# Antibody changes against a Streptomyces lipoprotein

The site on this Streptomyces lipoprotein posed a mixed chemical problem: its strands exposed nonpolar and aromatic side chains beside a glutamate, while neighboring loops carried lysines and aspartates. A binder had to cover the nonpolar surface without leaving buried charges unpaired. All structures and binding effects here were inferred by computation, and none was observed experimentally.

Target: MTFPAFRTYVTSLLTAGSLTAAAVSLTGCGLLGPSYDVKLEVAGPGSADIVYSFSGDNSGKTAVGQKLPWTKAQNVGFGFNEVSVNHPEPGTTCRIYVDDKLKDEQTKPDAKGYLSCYASLKR

Starting antibody Fv: VH: EVQLVESGGGLVQPGGSLRLSCAASGFTIDDYAMHWVRQAPGKGLEWVAYINPDRDFTYYADSVKGRFTISADTSKNTAYLQMNSLRAEDTAVYYCARQPGKYSIIIVYLDYWGQGTLVTVSS VL: DIQMTQSPSSLSASVGDRVTITCRASQSILFGLAWYQQKPGKAPKLLIYSASTLESGVPSRFSGSRSGTDFTLTISSLQPEDFATYYCQQLNGLSGVTFGQGTKVEIK

This is the structural model for those sequences.
């Protein structure tokens, strides 16, 4: 399956400023400080149940039975970002990128069986 | 042996202030998130506040936002709850409690609790 | 906000009875919830985390289970020291940290 690359790219270019700034910041976030492009990633075999939170969220969100690799991205401000899998299959890895830079990567669950990655975005 | 010992409770007038302490032993407070949970006489448990191990991230129940501040001092291995603008409905036993997941804000359970300190807000 | 509805609010039982306490969450909680026991004048004690995992030192007569948004604490054979109030607590986020209203287990 192939998209016409220029048509998809032209559509993205016509909204490119919107994609970078409009996804999050045009609705009121961009006046109060820096914004960050945060990407959460879970890689490994099969599928997983994933719990995650982006900066500004009040509670965890769930993604049940997700085929790996899984990613979720959001433009956010200051705050705490997290992605976790409980009792992952061997070979499962979590990662968090902030503005395309790797900020955390974990391959070993903790003593309670959680594989978790975190990124704190501070003033 | 893990222990948490709260102190600083007492009788205070409405509008007053009080600082609670939670002295930890048997573990290093830098390795755990710490919580305050309160219980009004004859009532259930109400979560109050959270501080992460790095001290750069705090969360509060809506009922106390802007009035209460959680903090911690590594050199004394002690967590604190500064309570300002106290109201009659803040009357409760205040417990401190430990969360085993070091950085998580979405996977929360409290494996050790102190015995509590009573705060009474009354004329 | 996630609401926890705990039932029953109280129950009377005899030593040896099987006791079942339920918490229902208003939305899906992926990693389950925790259960606490509180005796009069004492702090709460963690019994179960992640819906069904016993905390170290908790007797095996305690068990937890999950079916969708319904979570159950079971005491298979009630002992004299189990007369207490039990609370559930959700595990999905700090602004959503809530306890159930409590279930008081009393001597029949």
């Amino acid at each position: 399956m192939t998209f016409p690359a220029f048509r998809t790219y032209v559509t993205s270019l016509l909204t490119a400023g919107s994609l970078t700034a409009a996804a999050v910041s045009l609705t009121g976030c961009g006046l109060l400080g820096p914004s960050y492009d945060v990407k959460l990633e879970v890689a490994g075999p099969g599928s997983a149940d994933i719990v995650y939170s982006f900066s500004g969220d009040n509670s965890g969100k769930t993604a049940v039975g997700q085929k790996l690799p899984w990613t979720k991205a959001q433009n956010v401000g200051f705050g705490f970002n997290e992605v976790s899998v409980n009792h992952p299959e061997p070979g499962t890895t979590c990662r968090i990128y902030v503005d395309d830079k790797l900020k955390d990567e974990q391959t070993k669950p903790d003593a309670k069986g959680y594989l978790s990655c975190y990124a704190s975005l501070k003033r | 042996e893990v222990q948490l010992v709260e102190s600083g409770g007492g009788l205070v007038q409405p509008g007053g202030s009080l600082r609670l302490s939670c002295a930890a032993s048997g573990f290093t407070i830098d390795d755990y998130a710490m919580h305050w949970v309160r219980q009004a006489p004859g009532k259930g448990l109400e979560w109050v506040a959270y501080i992460n191990p790095d001290r750069d991230f705090t969360y509060y129940a809506d009922s106390v936002k802007g009035r209460f501040t959680i903090s911690a001092d590594t050199s004394k291995n002690t967590a604190y709850l500064q309570m300002n603008s106290l109201r009659a409905e803040d009357t409760a036993v205040y417990y401190c409690a430990r969360q085993p997941g070091k950085y998580s804000i979405i996977i929360v359970y409290l494996d050790y609790w102190g015995q509590g300190t009573l705060v009474t807000v009354s004329s | 906000d996630i609401q926890m509805t705990q039932s029953p609010s109280s129950l009377s039982a005899s030593v040896g009875d099987r006791v079942t306490i339920t918490c229902r969450a208003s939305q899906s909680i992926l990693f389950g919830l925790a259960w606490y026991q509180q005796k009069p004048g004492k702090a709460p004690k963690l019994l179960i985390y992640s819906a069904s995992t016993l905390e170290s030192g908790v007797p095996s007569r305690f068990s937890g289970s999950r079916s969708g948004t319904d979570f159950t604490l079971t005491i298979s054979s009630l002992q004299p020291e189990d007369f207490a109030t039990y609370y559930c607590q959700q595990l999905n986020g700090l602004s959503g940290v809530t306890f159930g209203q409590g279930t008081k287990v009393e001597i029949k």

Numbering is sequential along each chain. Binder residues are marked heavy or light, and unmarked residues belong to the target. Each trial was compared with the baseline, the best design up to that point.

1. Changing heavy Ile106 to Phe in CDR-H3 and light Leu30 to Val in CDR-L1 was computed to be roughly neutral, so the baseline stayed. The ring retained contact with Val51, Tyr52, Gly60 and Glu82 and added Ser53, but the position's backbone hydrogen bond to Glu82 disappeared. The shorter valine lost Asp49 and Ile50. Gains and losses may have cancelled.

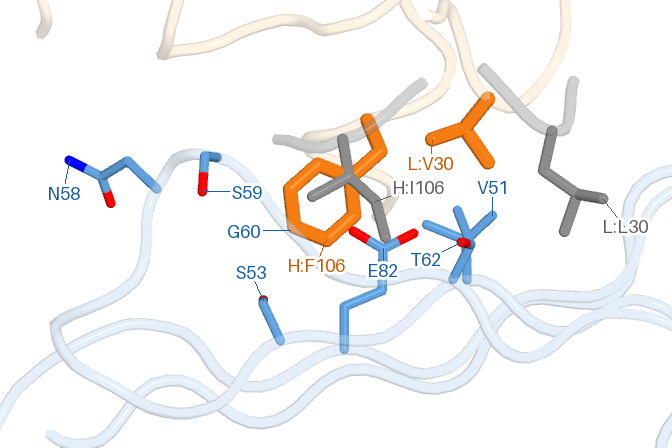
Heavy Ile106 to Phe and light Leu30 to Val (old side chains gray, new orange), with target Val51, Thr62 and Glu82 in blue. The close-ups each come from a single predicted structure, whose polar contacts are dashed; a bond that most other predictions lack is treated as absent in the text.

2. Heavy Ser104 to Glu, heavy Ile106 to Lys and heavy Ile107 to Ser, all in CDR-H3, were computed to be strongly unfavorable and were discarded. No reliable binding arrangement emerged. The original serine had hydrogen-bonded to Glu82, which a glutamate might repel, and the isoleucines had covered Val51 and Tyr114, a job probably ill suited to polar replacements.

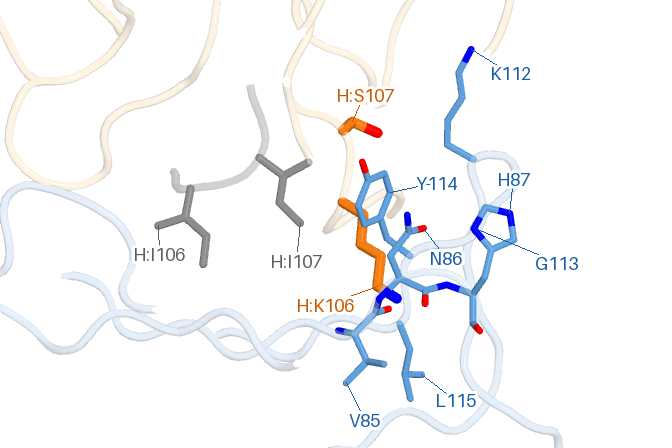
Heavy Ile106 to Lys and heavy Ile107 to Ser, overlaid on the earlier pose near target Asn86 and Tyr114.

3. Heavy Gly101 to Leu in CDR-H3 was computed to be strongly favorable and entered the baseline. Glycine had made no stable contact, whereas leucine lay against Tyr114, plausibly burying aromatic surface and restraining the loop. Elsewhere, heavy Ile106 reached Ser59 and light Asn92 hydrogen-bonded to the Gly60 backbone, although heavy Tyr109 left Lys112.

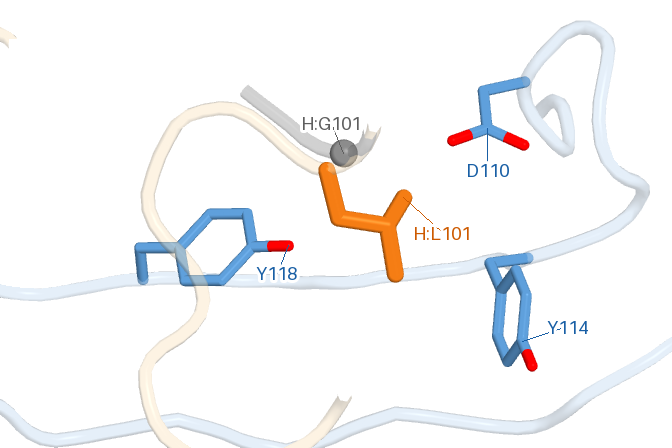
Heavy Gly101 to Leu, with target Asp110, Tyr114 and Tyr118.

4. Together, heavy Arg55 to Met in CDR-H2, light Leu30 to Ile and light Phe31 to Lys in CDR-L1 were computed to be unfavorable, leaving the baseline unchanged. Heavy position 55 made no lasting contact in either form. Light position 30 exchanged Asp49, Thr62 and Val64 for Lys61, and light position 31 traded Val51 packing for a salt bridge to Asp49. That bridge may not have repaid the lost packing and the loss of light Asn92's hydrogen bond.

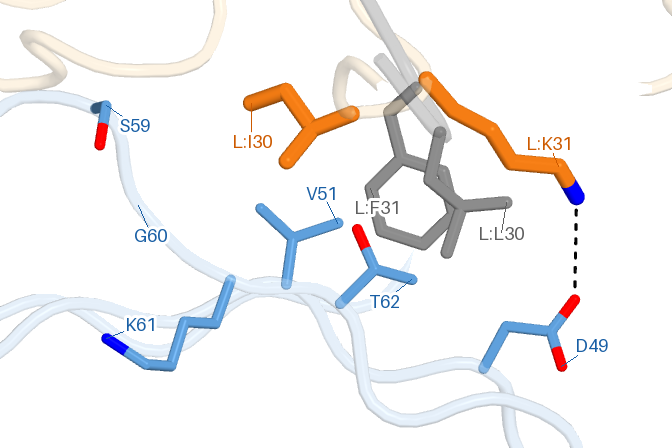
Light Leu30 to Ile and light Phe31 to Lys near target Asp49 and Lys61, with the old binder overlaid on the new pose.

5. The combination of light Leu30 to Ile, light Thr53 to Ile and light Glu55 to Gln was computed to be unfavorable and was dropped. Light position 30 swapped Val64 for Val51, and light position 53 in CDR-L2 stayed against His87. The neutral glutamine, also in CDR-L2, gave up a salt bridge to Lys112, a likely cost. Light Tyr49 lost its hydrogen bond to that lysine's backbone as well.

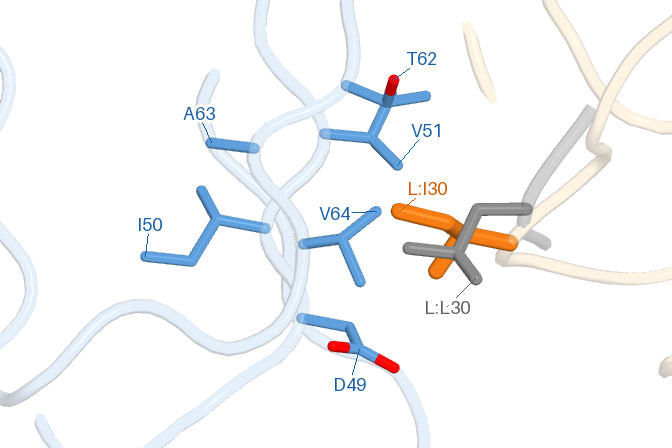
Light Leu30 to Ile, with target Asp49, Val51 and Thr62.

6. Pairing heavy Ile107 to Val with light Tyr49 to Gln was computed to be highly unfavorable, and neither was kept. Valine still touched Tyr114. The framework tyrosine had rested against Lys112 and Tyr114 while hydrogen-bonding to the Lys112 backbone. Glutamine offered only a hydrogen bond to Tyr114, suggesting that the ring's combined roles mattered.

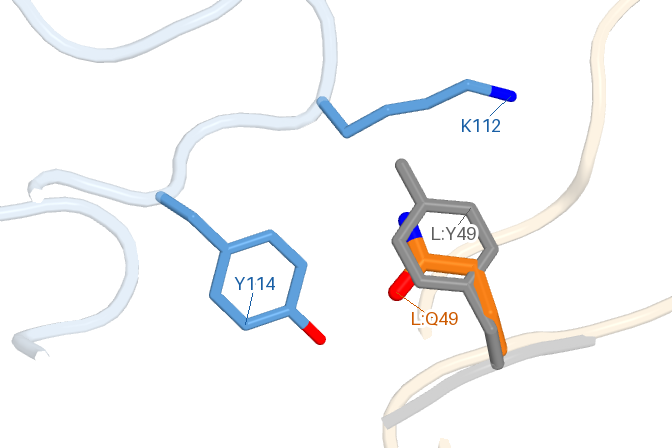
Light Tyr49 to Gln near target Lys112 and Tyr114, with the old binder overlaid on the new pose.

7. Heavy Arg55 to Met, heavy Tyr109 to Phe and light Leu30 to Ile were computed to be favorable, and all joined the baseline. Without its hydroxyl, the CDR-H3 ring moved from Tyr114 to Lys112, whose long hydrocarbon stem can accept nonpolar packing. Heavy Leu101 also reached Lys112, and heavy Ile107 gained Val51. The other two new residues made no persistent contact, so better CDR-H3 packing was a plausible explanation, though no change was isolated.

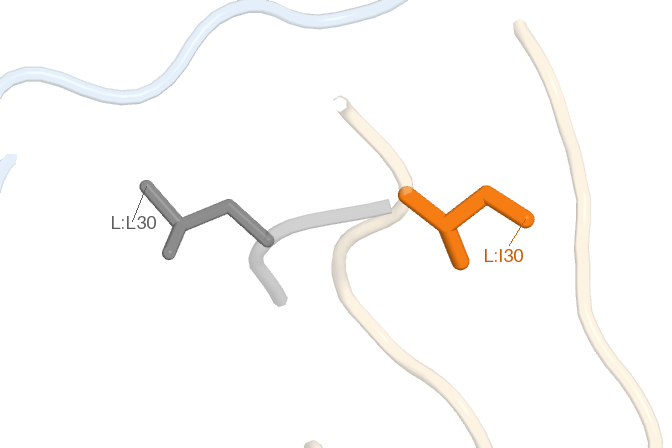
Light Leu30 to Ile, with the old binder overlaid on the new pose and no target residue close enough to draw.

8. With heavy Pro100 to Tyr, heavy Tyr103 to Met and heavy Ile106 to Tyr, the result was computed to be strongly unfavorable, and the baseline held. Heavy Tyr100 hydrogen-bonded to Asp110, the methionine added Phe80 to its Tyr118 contact, and heavy Tyr106 bonded to the Asp57 backbone but left Val51 and Tyr52. The binder shifted, and other CDR-H3 contacts with Val51 and Lys112 vanished. New hydrogen bonds apparently could not replace that fit.

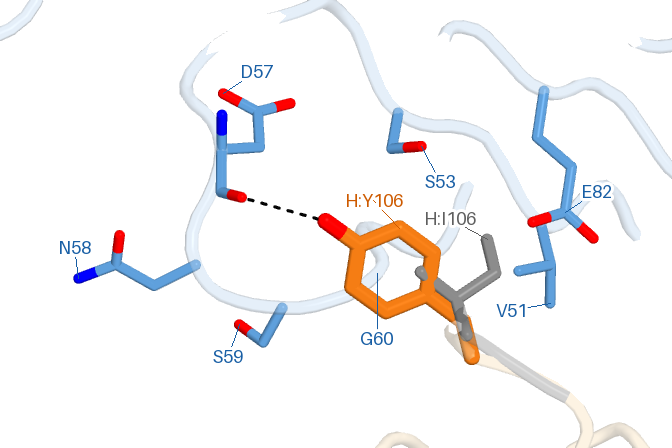
Heavy Ile106 to Tyr, with target Val51, Asp57 and Glu82.

9. Heavy Leu101 to Phe plus heavy Asp111 to Gln, both in CDR-H3, was computed to be very unfavorable and was set aside. The ring kept Lys112 and Tyr114 and added Asp110, but glutamine only grazed Lys112 where aspartate had formed a salt bridge. Light Tyr49's bond to the Lys112 backbone also disappeared. Either the lost charge or the added bulk could have been responsible.

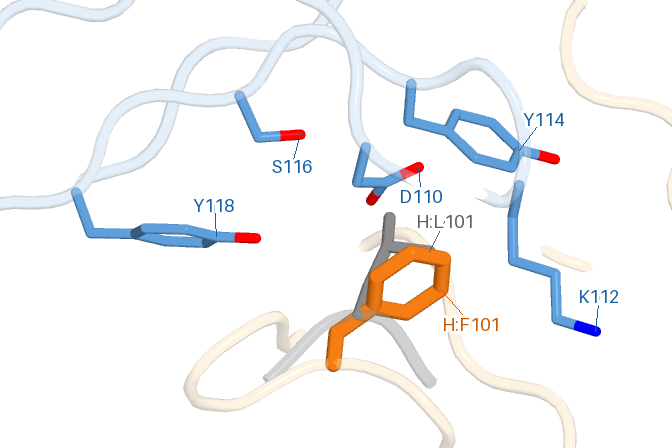
Heavy Leu101 to Phe, with target Asp110, Lys112 and Tyr114.

10. Changing heavy Pro100 to Leu, heavy Ile106 to Leu and light Phe31 to Leu was computed to be strongly unfavorable, so none was retained. Heavy Leu100 still met Lys112. Heavy Leu106 lost Ser53 and Gly60, and light Leu31 lost Thr62, although they gained backbone hydrogen bonds to Glu82 and Tyr114, respectively. The binder moved and shed other packing on Val51 and Lys112, suggesting that shape mattered even among nonpolar residues.

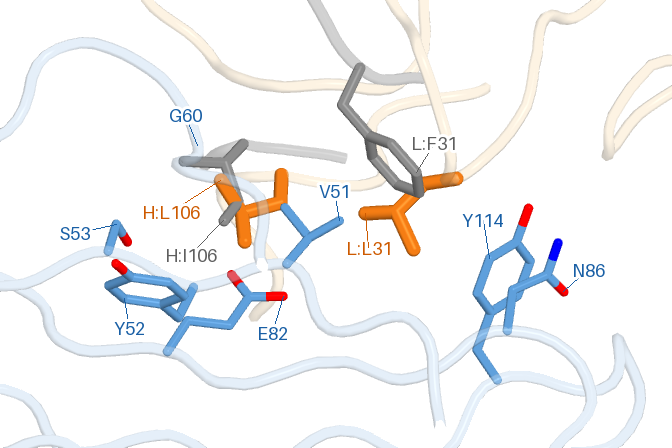
Heavy Ile106 to Leu and light Phe31 to Leu, with target Val51, Glu82 and Tyr114.

11. Heavy Leu110 to Phe in CDR-H3 and light Phe31 to Lys were computed to be favorable and became part of the baseline. Here the lysine kept Val51 and hydrogen-bonded to the Ser59 backbone, unlike in trial 4. Heavy position 110 had no stable target contact before or after, so any contribution was presumably indirect. Light Ser50 also gained a hydrogen bond to Asn86. Credit could not be divided between the changes.

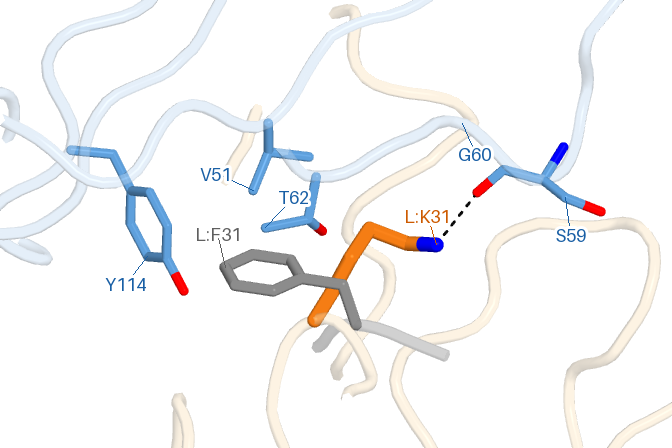
Light Phe31 to Lys, with target Val51, Ser59 and Thr62.

12. Combining heavy Asp56 to Glu in CDR-H2 with light Asn92 to Leu in CDR-L3 was computed to be unfavorable, and the baseline stood. The longer acid preserved the Lys122 salt bridge but lost its packing there. Leucine gained Val51 and a backbone hydrogen bond with Gly60, where asparagine had only brushed Asn58 and Ser59. CDR-H3 meanwhile lost packing on Asn58, Val51 and Lys112, perhaps outweighing those gains.

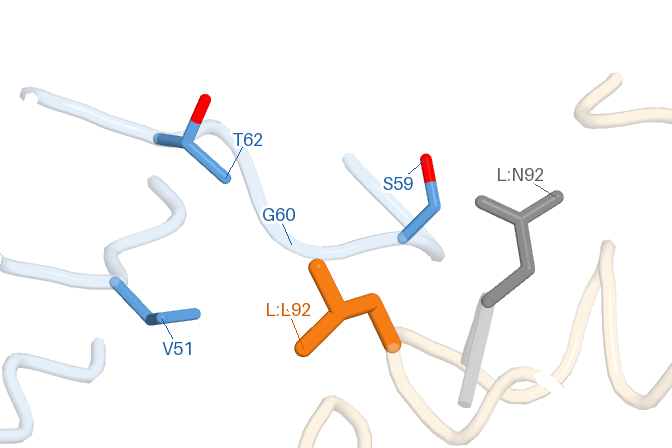
Light Asn92 to Leu, with target Val51, Ser59 and Gly60.

13. On its own, heavy Ile105 to Arg in CDR-H3 was computed to be strongly unfavorable and was rejected. Isoleucine had nestled against Asn58 and Phe80, whereas the variant could not be placed with confidence. A long, charged side chain probably fitted this partly aromatic patch poorly.

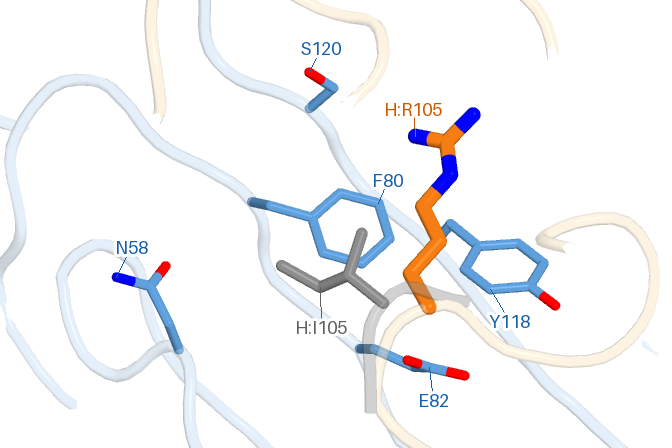
Heavy Ile105 to Arg, with target Asn58, Phe80 and Glu82.

14. Heavy Thr58 to Asn in CDR-H2, heavy Ile107 to Leu and light Ser50 to Ala in CDR-L2 were computed to be highly unfavorable and were not adopted. Heavy position 58 still lacked a stable contact, and leucine retained Val51 and Tyr114. Alanine removed the hydroxyl that had bonded to Asn86, the clearest loss, although leucine's different branching may also have contributed.

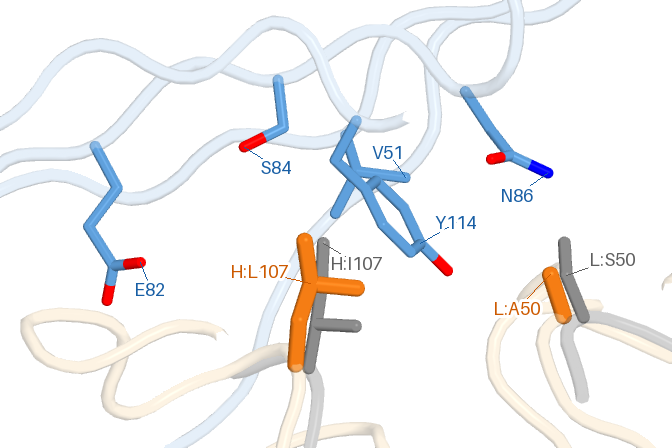
Heavy Ile107 to Leu and light Ser50 to Ala, with target Val51, Asn86 and Tyr114.

The best design came from trial 11 and was computed to be far more favorable than the start, with a confidently predicted interface. It carried heavy Arg55 to Met, heavy Gly101 to Leu, heavy Tyr109 to Phe, heavy Leu110 to Phe, light Leu30 to Ile and light Phe31 to Lys.

Final design: VH: EVQLVESGGGLVQPGGSLRLSCAASGFTIDDYAMHWVRQAPGKGLEWVAYINPDMDFTYYADSVKGRFTISADTSKNTAYLQMNSLRAEDTAVYYCARQPLKYSIIIVFFDYWGQGTLVTVSS VL: DIQMTQSPSSLSASVGDRVTITCRASQSIIKGLAWYQQKPGKAPKLLIYSASTLESGVPSRFSGSRSGTDFTLTISSLQPEDFATYYCQQLNGLSGVTFGQGTKVEIK

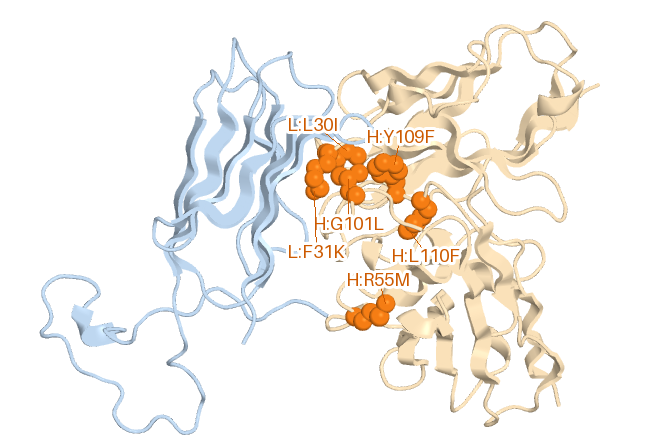
The final complex, with the target pale blue, the binder pale orange and side chains that differ from the start as orange spheres.

The predictions favored a closely fitted, largely nonpolar CDR-H3: heavy Leu101 on Tyr114, heavy Ile105 on Phe80, heavy Ile106 and heavy Ile107 around Val51, and heavy Phe109 on Lys112. Only the first two were tested through single changes. Around this core they favored acids at heavy 111 and light 55 for Lys112, heavy Asp56 for Lys122, and hydrogen bonds from heavy Ser104 to Glu82, light Ser50 to Asn86 and light Tyr49 to the Lys112 backbone. Lysine at light 31 appeared to depend on its surroundings. They disfavored designs that put charge into the isoleucine stretch, neutralized the partners of Lys112, or gained hydrogen bonds at the expense of core packing.